A binder for the ribosomal silencing factor RsfS from Alphaproteobacteria faces a mixed surface: nonpolar and aromatic side chains lie on a sheet among acidic groups and polar loops. Covering the oily parts releases water, but covering the polar parts costs hydrogen bonds unless the binder replaces them.

Target sequence: MAESLAKSLEDDKAEDLLFIDLQGKSSLADFMIIASGRSGRHVAALADHISQEAKKLTGRPASIEGMPNADWVLIDTGDVIVHLFRPEVREFYNLEKIWASDSAHMRDKAH

Starting helical minibinder: SEFLRRMNRKSAEEMGVEISEESIDRQVEAVMRYLRTGDMSVFHDVLRRIKSEDEVILFLLFVRLGVRLRRALKRAAENQ

Computed backbone of the complex, before any changes:
Amino acid sequence: MAESLAKSLEDDKAEDLLFIDLQGKSSLADFMIIASGRSGRHVAALADHISQEAKKLTGRPASIEGMPNADWVLIDTGDVIVHLFRPEVREFYNLEKIWASDSAHMRDKAH
Amino acid sequence: SEFLRRMNRKSAEEMGVEISEESIDRQVEAVMRYLRTGDMSVFHDVLRRIKSEDEVILFLLFVRLGVRLRRALKRAAENQ
Repeated sequence: MAESLAKSLEDDKAEDLLFIDLQGKSSLADFMIIASGRSGRHVAALADHISQEAKKLTGRPASIEGMPNADWVLIDTGDVIVHLFRPEVREFYNLEKIWASDSAHMRDKAH
Repeated sequence: SEFLRRMNRKSAEEMGVEISEESIDRQVEAVMRYLRTGDMSVFHDVLRRIKSEDEVILFLLFVRLGVRLRRALKRAAENQ
């Protein structure tokens, strides 16, 4: 499921996608996906498509939070958590600097 | 409040992430504000202050907990 959601985001031109494997590190979820959209409209479209794909794969609707502003949107499918940001929010928090290393997956380097 | 602190510490311990009491205080306070407002923008200041990838991931997991908790509390209030 997580790989299908990541592919859907890539197909919809999401930017700066981080795919994080939480298995063996957290019991709260299996994967986390962090990505950016170009605008609030793009973020909202990504969120809608992810929700549709998650429902197709699980048979249950995903929970979506943050949609009115779409500057930070959480899509919660249970085992896979998706966080989407507008570019100005991502740049403001300096997230690109934090993930400047090649971190497409969860990193063990901090251990 | 004490529940949220316990959950944040438990998650940090499970992930092997060192987290200061100041960071726990900020994350818990942000969730408390979210519970009142439903506004994810309360989380922005906390995220800005985090300097490590592992703590960002920890915080983003904690945000999901806050969202689920608010929805559960709203559901309980509607059933009263």

Every structure and outcome here reflects a computational prediction of the interface, with nothing measured at the bench. Mutations are always in the binder, and target residues are identified as such.

## Mutant 1

Q: What follows from leucine in place of Asn8, phenylalanine in place of Tyr34, threonine in place of His44 and alanine in place of Arg64? Asn8 has no stable contact; Tyr34 and His44 hydrogen-bond to target Glu65 and Tyr93, respectively. Arg64, on helix 4, pairs with target Asp76 and hydrogen-bonds to the target backbone at Leu28 and Gly78.

A: The mutant ties with the start in silico and is set aside. Those bonds vanish, and Ala64 touches only target Ile81. Binder Arg68 picks up the target's Leu28 backbone, perhaps compensating.

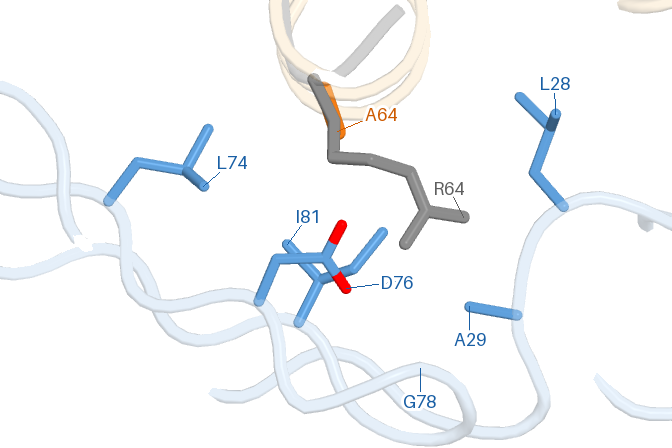
Alanine (orange) in place of Arg64 (gray), with target residues including Asp76 and Ile81 in blue. Throughout, dashed lines are the polar contacts of just the one model drawn; a bond that most other predictions lack is treated as absent in the text.

## Mutant 2

Q: What about isoleucine in place of Asp45, leucine in place of Ile57 and arginine in place of Phe59? Asp45 has no lasting partner, Ile57 rests against target Ile20 and Met32, and Phe59 grazes target Trp72.

A: This is computed to be strongly unfavorable, and no reliable binding arrangement emerges. A charge at position 59 may disturb the binder's own packing.

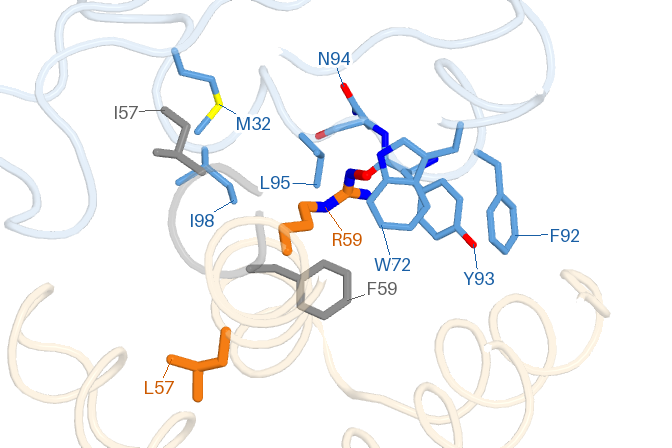
Arginine in place of Phe59 and leucine in place of Ile57, with target Met32 and Trp72.

## Mutant 3

Q: How does phenylalanine in place of Tyr34 fare alongside glutamine in place of Leu65? Tyr34, on helix 2, hydrogen-bonds to target Glu65; Leu65, on helix 4, lacks a regular contact.

A: It outperforms the start in silico and becomes the best design so far. Phe34 still lies against target Glu65, and Gln65 reaches target Leu28. The hydroxyl seems dispensable, though neither mutation can be credited alone.

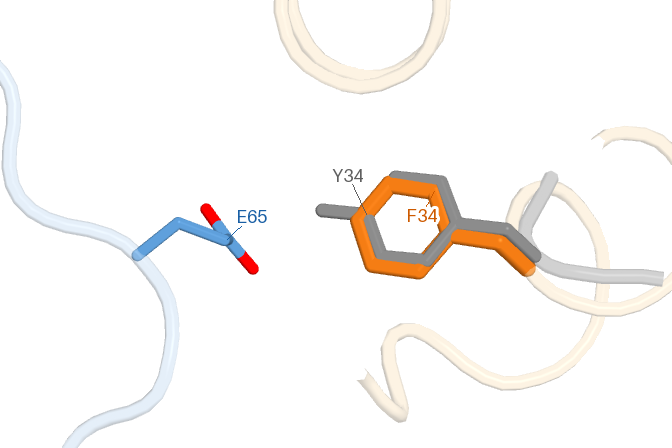
Phenylalanine in place of Tyr34, with target Glu65.

## Mutant 4

Q: What comes of methionine in place of Leu61 and serine in place of Arg64? Leu61 touches target Leu22, Leu28 and Met32, while Arg64 pairs with target Asp76.

A: The mutant underperforms the best design so far in silico. Met61 keeps the same partners, but Ser64 meets only target Ile81, making arginine's lost bonds the likelier cause.

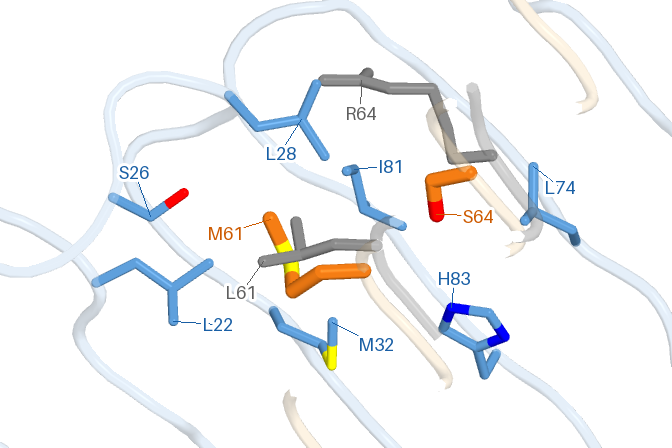
Serine in place of Arg64 and methionine in place of Leu61, with target Leu28, Met32 and Ile81.

## Mutant 5

Q: What about asparagine in place of Phe34, histidine in place of Leu60, alanine in place of Leu61 and methionine in place of Val67? Phe34 and Val67 touch target Glu65; the leucines cover a patch including target Leu28, Met32, Ile34 and Trp72.

A: In silico, it underperforms by a wide margin. The binder shifts: His60 hydrogen-bonds to target His83 but leaves target Ile34 and Trp72, and Ala61 scarcely reaches the surface. Lost nonpolar coverage probably contributes.

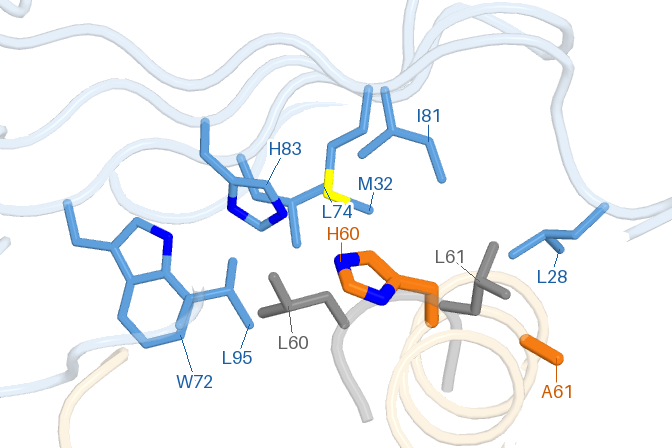
Histidine in place of Leu60 and alanine in place of Leu61, with target Met32, Trp72 and His83.

## Mutant 6

Q: How do phenylalanine in place of Leu61 and phenylalanine in place of Arg71 fare? Leu61 meets target Leu22, Leu28 and Met32; Arg71 bonds to target Ser63, Ile64 and Glu65.

A: The pair is computed to be very unfavorable. Phe61 trades target Leu22 and Met32 for Ser26 and Ile81, and Phe71 holds no steady contact. Poor ring fit, lost polar bonds or both could be responsible.

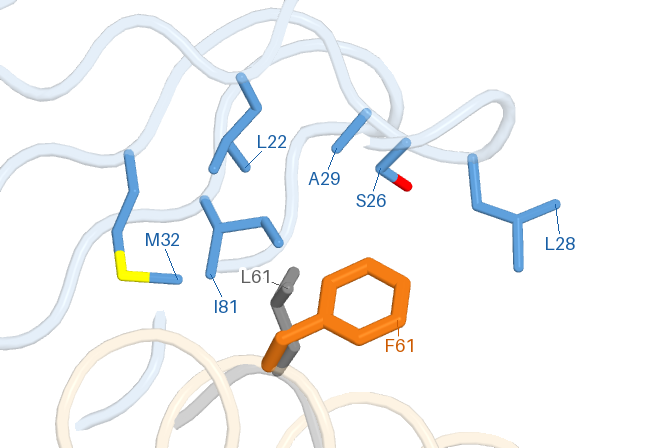
Phenylalanine in place of Leu61, with target Ser26, Leu28 and Ile81.

## Mutant 7

Q: What follows from histidine in place of Arg48, isoleucine in place of both Ser52 and Glu53, and valine in place of Gln65? Arg48 has no firm partner here; the others lie near target Ile98, Asp102 and Leu28, respectively.

A: The combination underperforms in silico. Ile53 removes a like-charge pairing and touches target Ile98, Trp99 and Asp102, while Val65 keeps target Leu28. Binder Glu14 loses some packing, but the contacts offer no clear explanation.

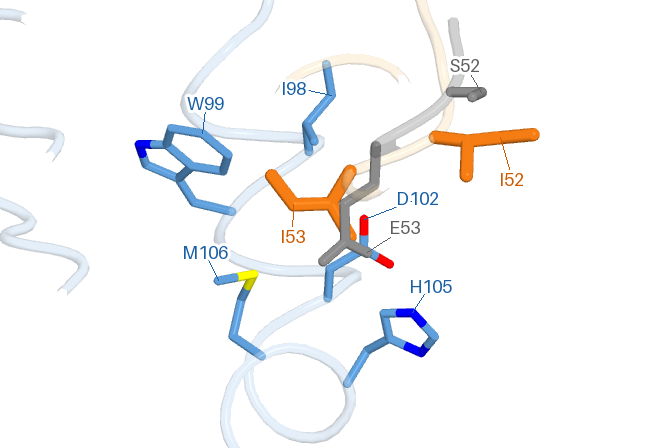
Isoleucine in place of both Glu53 and Ser52, with target Ile98, Trp99 and Asp102.

## Mutant 8

Q: What about leucine in place of Val56, alanine in place of Arg64 and leucine in place of Lys74? Val56 touches target Leu95 and Ile98, Arg64 pairs with target Asp76, and Lys74 is unengaged.

A: These mutations are computed to be unfavorable. Leu56 moves to target Trp99, and Ala64 retains only target Ile81. The new packing may not repay the missing salt bridge.

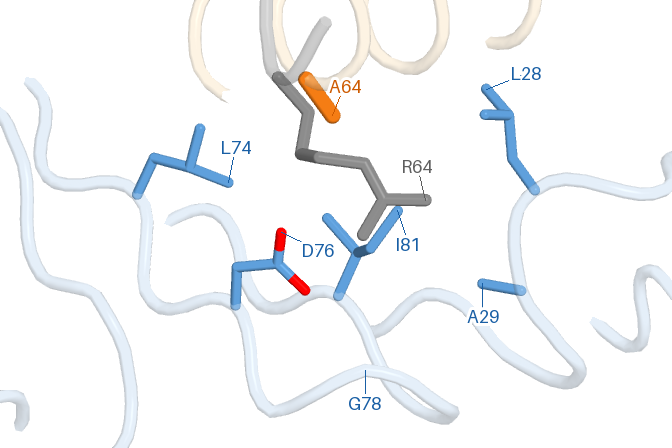
Alanine in place of Arg64, with target Leu74, Asp76 and Ile81.

## Mutant 9

Q: What happens with phenylalanine in place of Glu53, arginine in place of Gln65 and serine in place of Arg68? Glu53 sits near target Asp102, Gln65 touches target Leu28, and Arg68 forms a salt bridge with target Asp76.

A: The mutant underperforms severely in silico. It docks differently, with Phe53 against target residues including Leu22 and Trp99, and Arg65 paired with target Glu65. Relocating a positive charge may encourage the rearrangement.

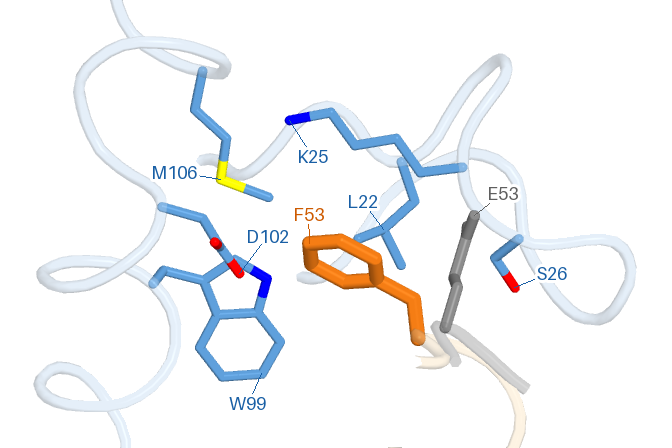
Phenylalanine in place of Glu53, with target Leu22 and Trp99 and the old binder overlaid on the new pose.

## Mutant 10

Q: What comes of asparagine in place of Ser11, arginine in place of Ser41, isoleucine in place of His44 and glutamate in place of Asp54? Ser11 brushes target Leu28, His44 on helix 3 touches target Trp72, and the others lack stable contacts.

A: The set is computed to be favorable and is carried forward. Arg41 reaches target Asn69 and Asp71, while Ile44 spans target Trp72 and Val89. A cation near an acidic loop and a branched hydrocarbon on a nonpolar patch both make sense, though neither is tested alone.

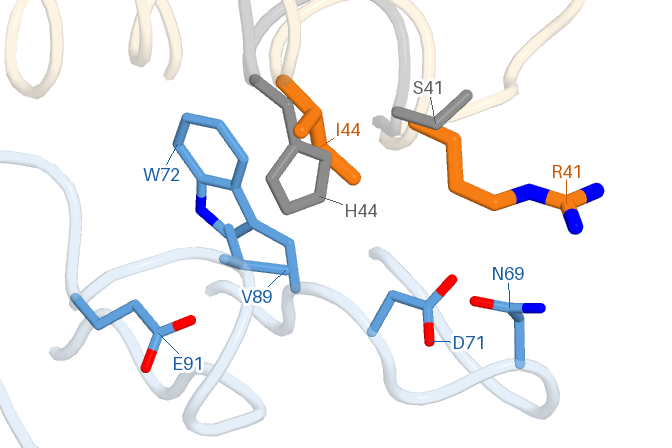
Isoleucine in place of His44 and arginine in place of Ser41, with target Asp71, Trp72 and Val89.

## Mutant 11

Q: How does glycine in place of both Phe43 and Ile44 fare with proline in place of Glu53? The first two lean on target Trp72; Glu53 now touches target Ile98 and Trp99.

A: It underperforms in silico. Pro53 keeps those partners, but the glycines hardly reach target Trp72. They probably leave the ring exposed and loosen helix 3.

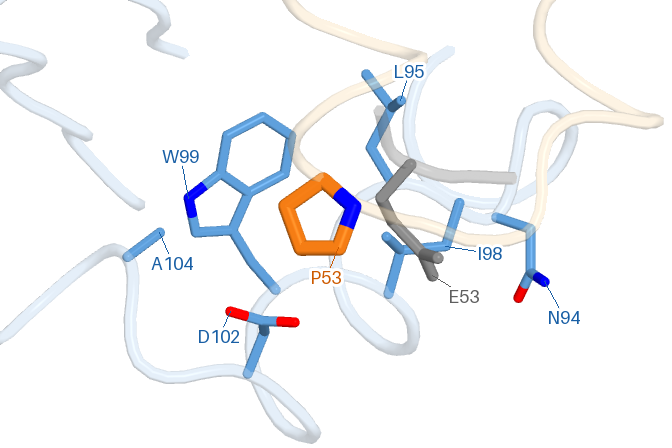
Proline in place of Glu53, with target Ile98, Trp99 and Asp102.

## Mutant 12

Q: What about leucine in place of Ile44, proline in place of Glu53 and alanine in place of Arg64? Their target partners include Trp72 and Val89 for Ile44, Ile98 for Glu53, and Asp76 for Arg64.

A: The result is computed to be unfavorable. Leu44 exchanges target Val89 for Tyr93, Pro53 meets target Lys97 and Ile98, and Ala64 keeps only nonpolar contacts. Altered packing may compound the lost bonds.

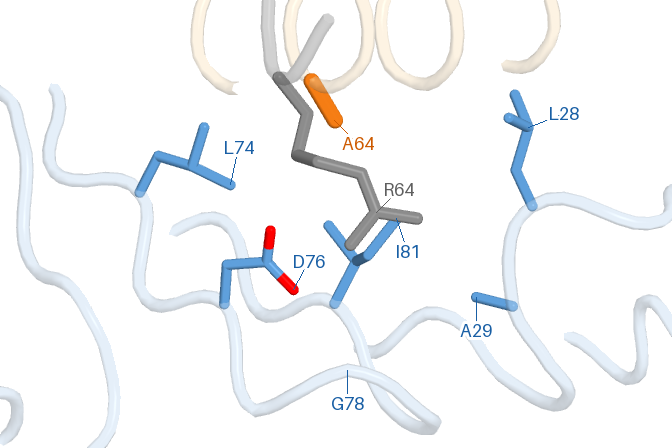
Alanine in place of Arg64, with target Leu28, Leu74 and Ile81.

## Mutant 13

Q: What follows from threonine in place of Val46, proline in place of Glu53, alanine in place of Arg64 and leucine in place of Lys74? Only Glu53 and Arg64 have steady contacts, around target Ile98 and Asp76, respectively.

A: In silico it is about level with the best design so far, which stays. Binder Arg68 takes over the bond to the target's Leu28 backbone, but it does so in mutant 12 too, so that cannot explain the difference.

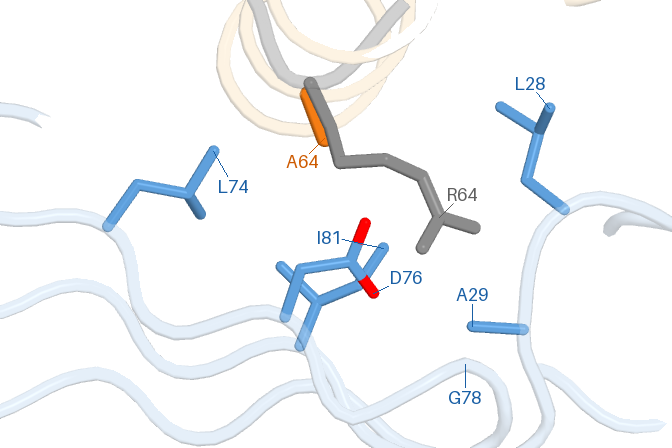
Alanine in place of Arg64, with target Leu28, Asp76 and Gly78.

## Mutant 14

Q: What happens with aspartate in place of Phe34, leucine in place of Ile57 and glutamate in place of Arg64? The old residues meet target Glu65, Ile20 and Asp76, respectively.

A: This is computed to be highly unfavorable. Leu57 adds target Met32 and Trp99, but Asp34 disengages and Glu64 sits beside target Asp76. Repulsion from the acidic surface is a likely cause.

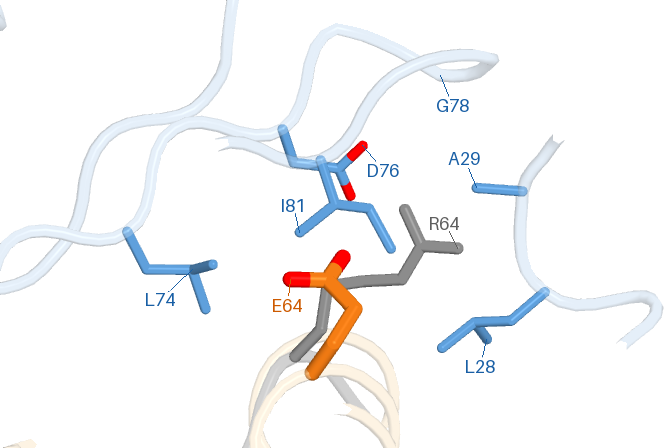
Glutamate in place of Arg64, with target Leu28, Asp76 and Ile81.

## Mutant 15

Q: How do threonine in place of Val56 and glutamine in place of Arg64 fare? Val56 currently has no consistent contact; Arg64 bonds to target Leu28, Asp76 and Gly78.

A: Together they underperform in silico. Thr56 touches target Leu95, and Gln64 preserves the backbone bond to target Leu28 but loses the other bonds. A neutral amide appears to replace only part of what arginine supplies.

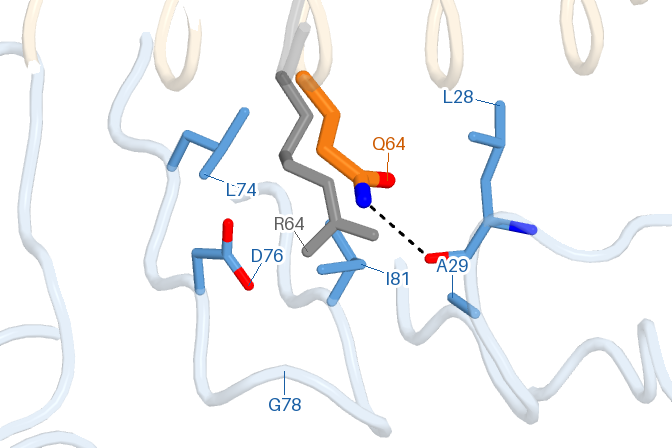
Glutamine in place of Arg64, with target Leu28, Asp76 and Gly78.

## Mutant 16

Q: What about asparagine in place of Met15, glycine in place of Ile44, arginine in place of Leu60 and histidine in place of Leu61? Met15 touches target Ser26; the rest cover nonpolar target residues including Leu28, Met32 and Trp72.

A: The mutant underperforms drastically in silico, with no dependable placement on the target. Burying charged and polar groups against that oily patch is probably too costly.

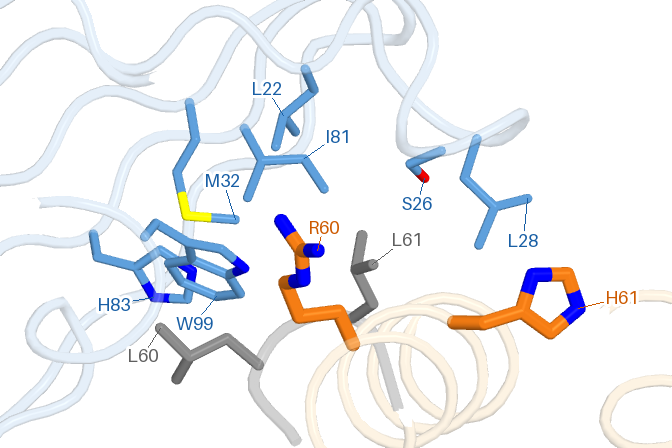
Arginine in place of Leu60 and histidine in place of Leu61, with target Leu28, Met32 and His83.

## Mutant 17

Q: What comes of isoleucine in place of Glu14 and phenylalanine in place of Leu60? Glu14, on helix 1, hydrogen-bonds to target Ser27; Leu60 nestles among target Met32, Ile34, Trp72 and His83.

A: The pair is computed to be unfavorable. Phe60 adds target Phe85 but loses a backbone hydrogen bond to target His83, and Ile14 merely skims target Lys25. Lost hydrogen bonding at either site could outweigh the extra packing.

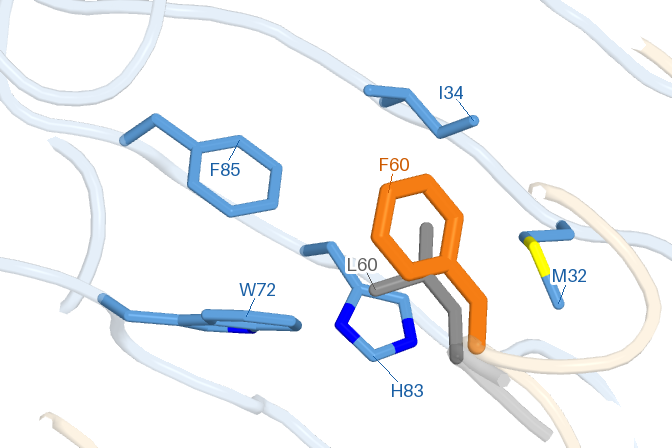
Phenylalanine in place of Leu60, with target Trp72, His83 and Phe85.

## Mutant 18

Q: What follows from alanine in place of Met32, threonine in place of Val46 and proline in place of Glu53? Only Glu53 has regular contacts, with target Ile98 and Trp99.

A: This mutant outperforms the best design so far in silico and is kept. Pro53 touches just target Ile98 and the others remain unengaged, so contacts do not explain the gain. Proline may steady the start of helix 4, although other mutants carrying it bring no improvement.

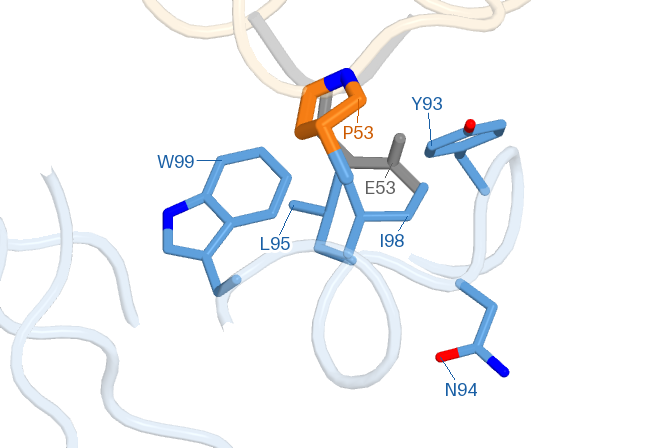
Proline in place of Glu53, with target Ile98 and Trp99.

## What the target wants

Mutant 18, which inherits the mutations of mutants 3 and 10, is the best overall and far outperforms the start in silico, with a confidently predicted interface.

Final sequence: SEFLRRMNRKNAEEMGVEISEESIDRQVEAVARFLRTGDMRVFIDTLRRIKSPEEVILFLLFVRQGVRLRRALKRAAENQ

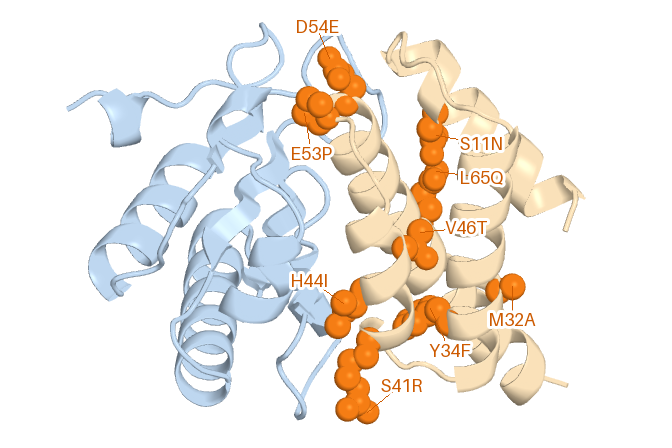
The final complex, with the target pale blue, the binder pale orange and side chains that differ from the start as orange spheres.

The predictions favor a nonpolar center: binder Leu60 and Leu61 over the patch around target Met32, and binder Phe43, Ile44 and Leu47 around target Trp72. Beside it they favor arginines, with binder Arg64 and Arg68 at target Asp76, binder Arg71 at target Glu65, and binder Arg41 near target Asp71. Losing Arg64 is sometimes tolerated but never accompanies an improvement. At the edges, the favored design keeps binder Glu14 hydrogen-bonded to target Ser27 and binder Phe34 against target Glu65.

The predictions disfavor mutants with polar or bulky aromatic residues at binder positions 60 and 61, glycines facing target Trp72, acids facing the target's carboxylates, or no arginine at position 68 or 71. Because every mutant combines mutations, each of these preferences remains an inference.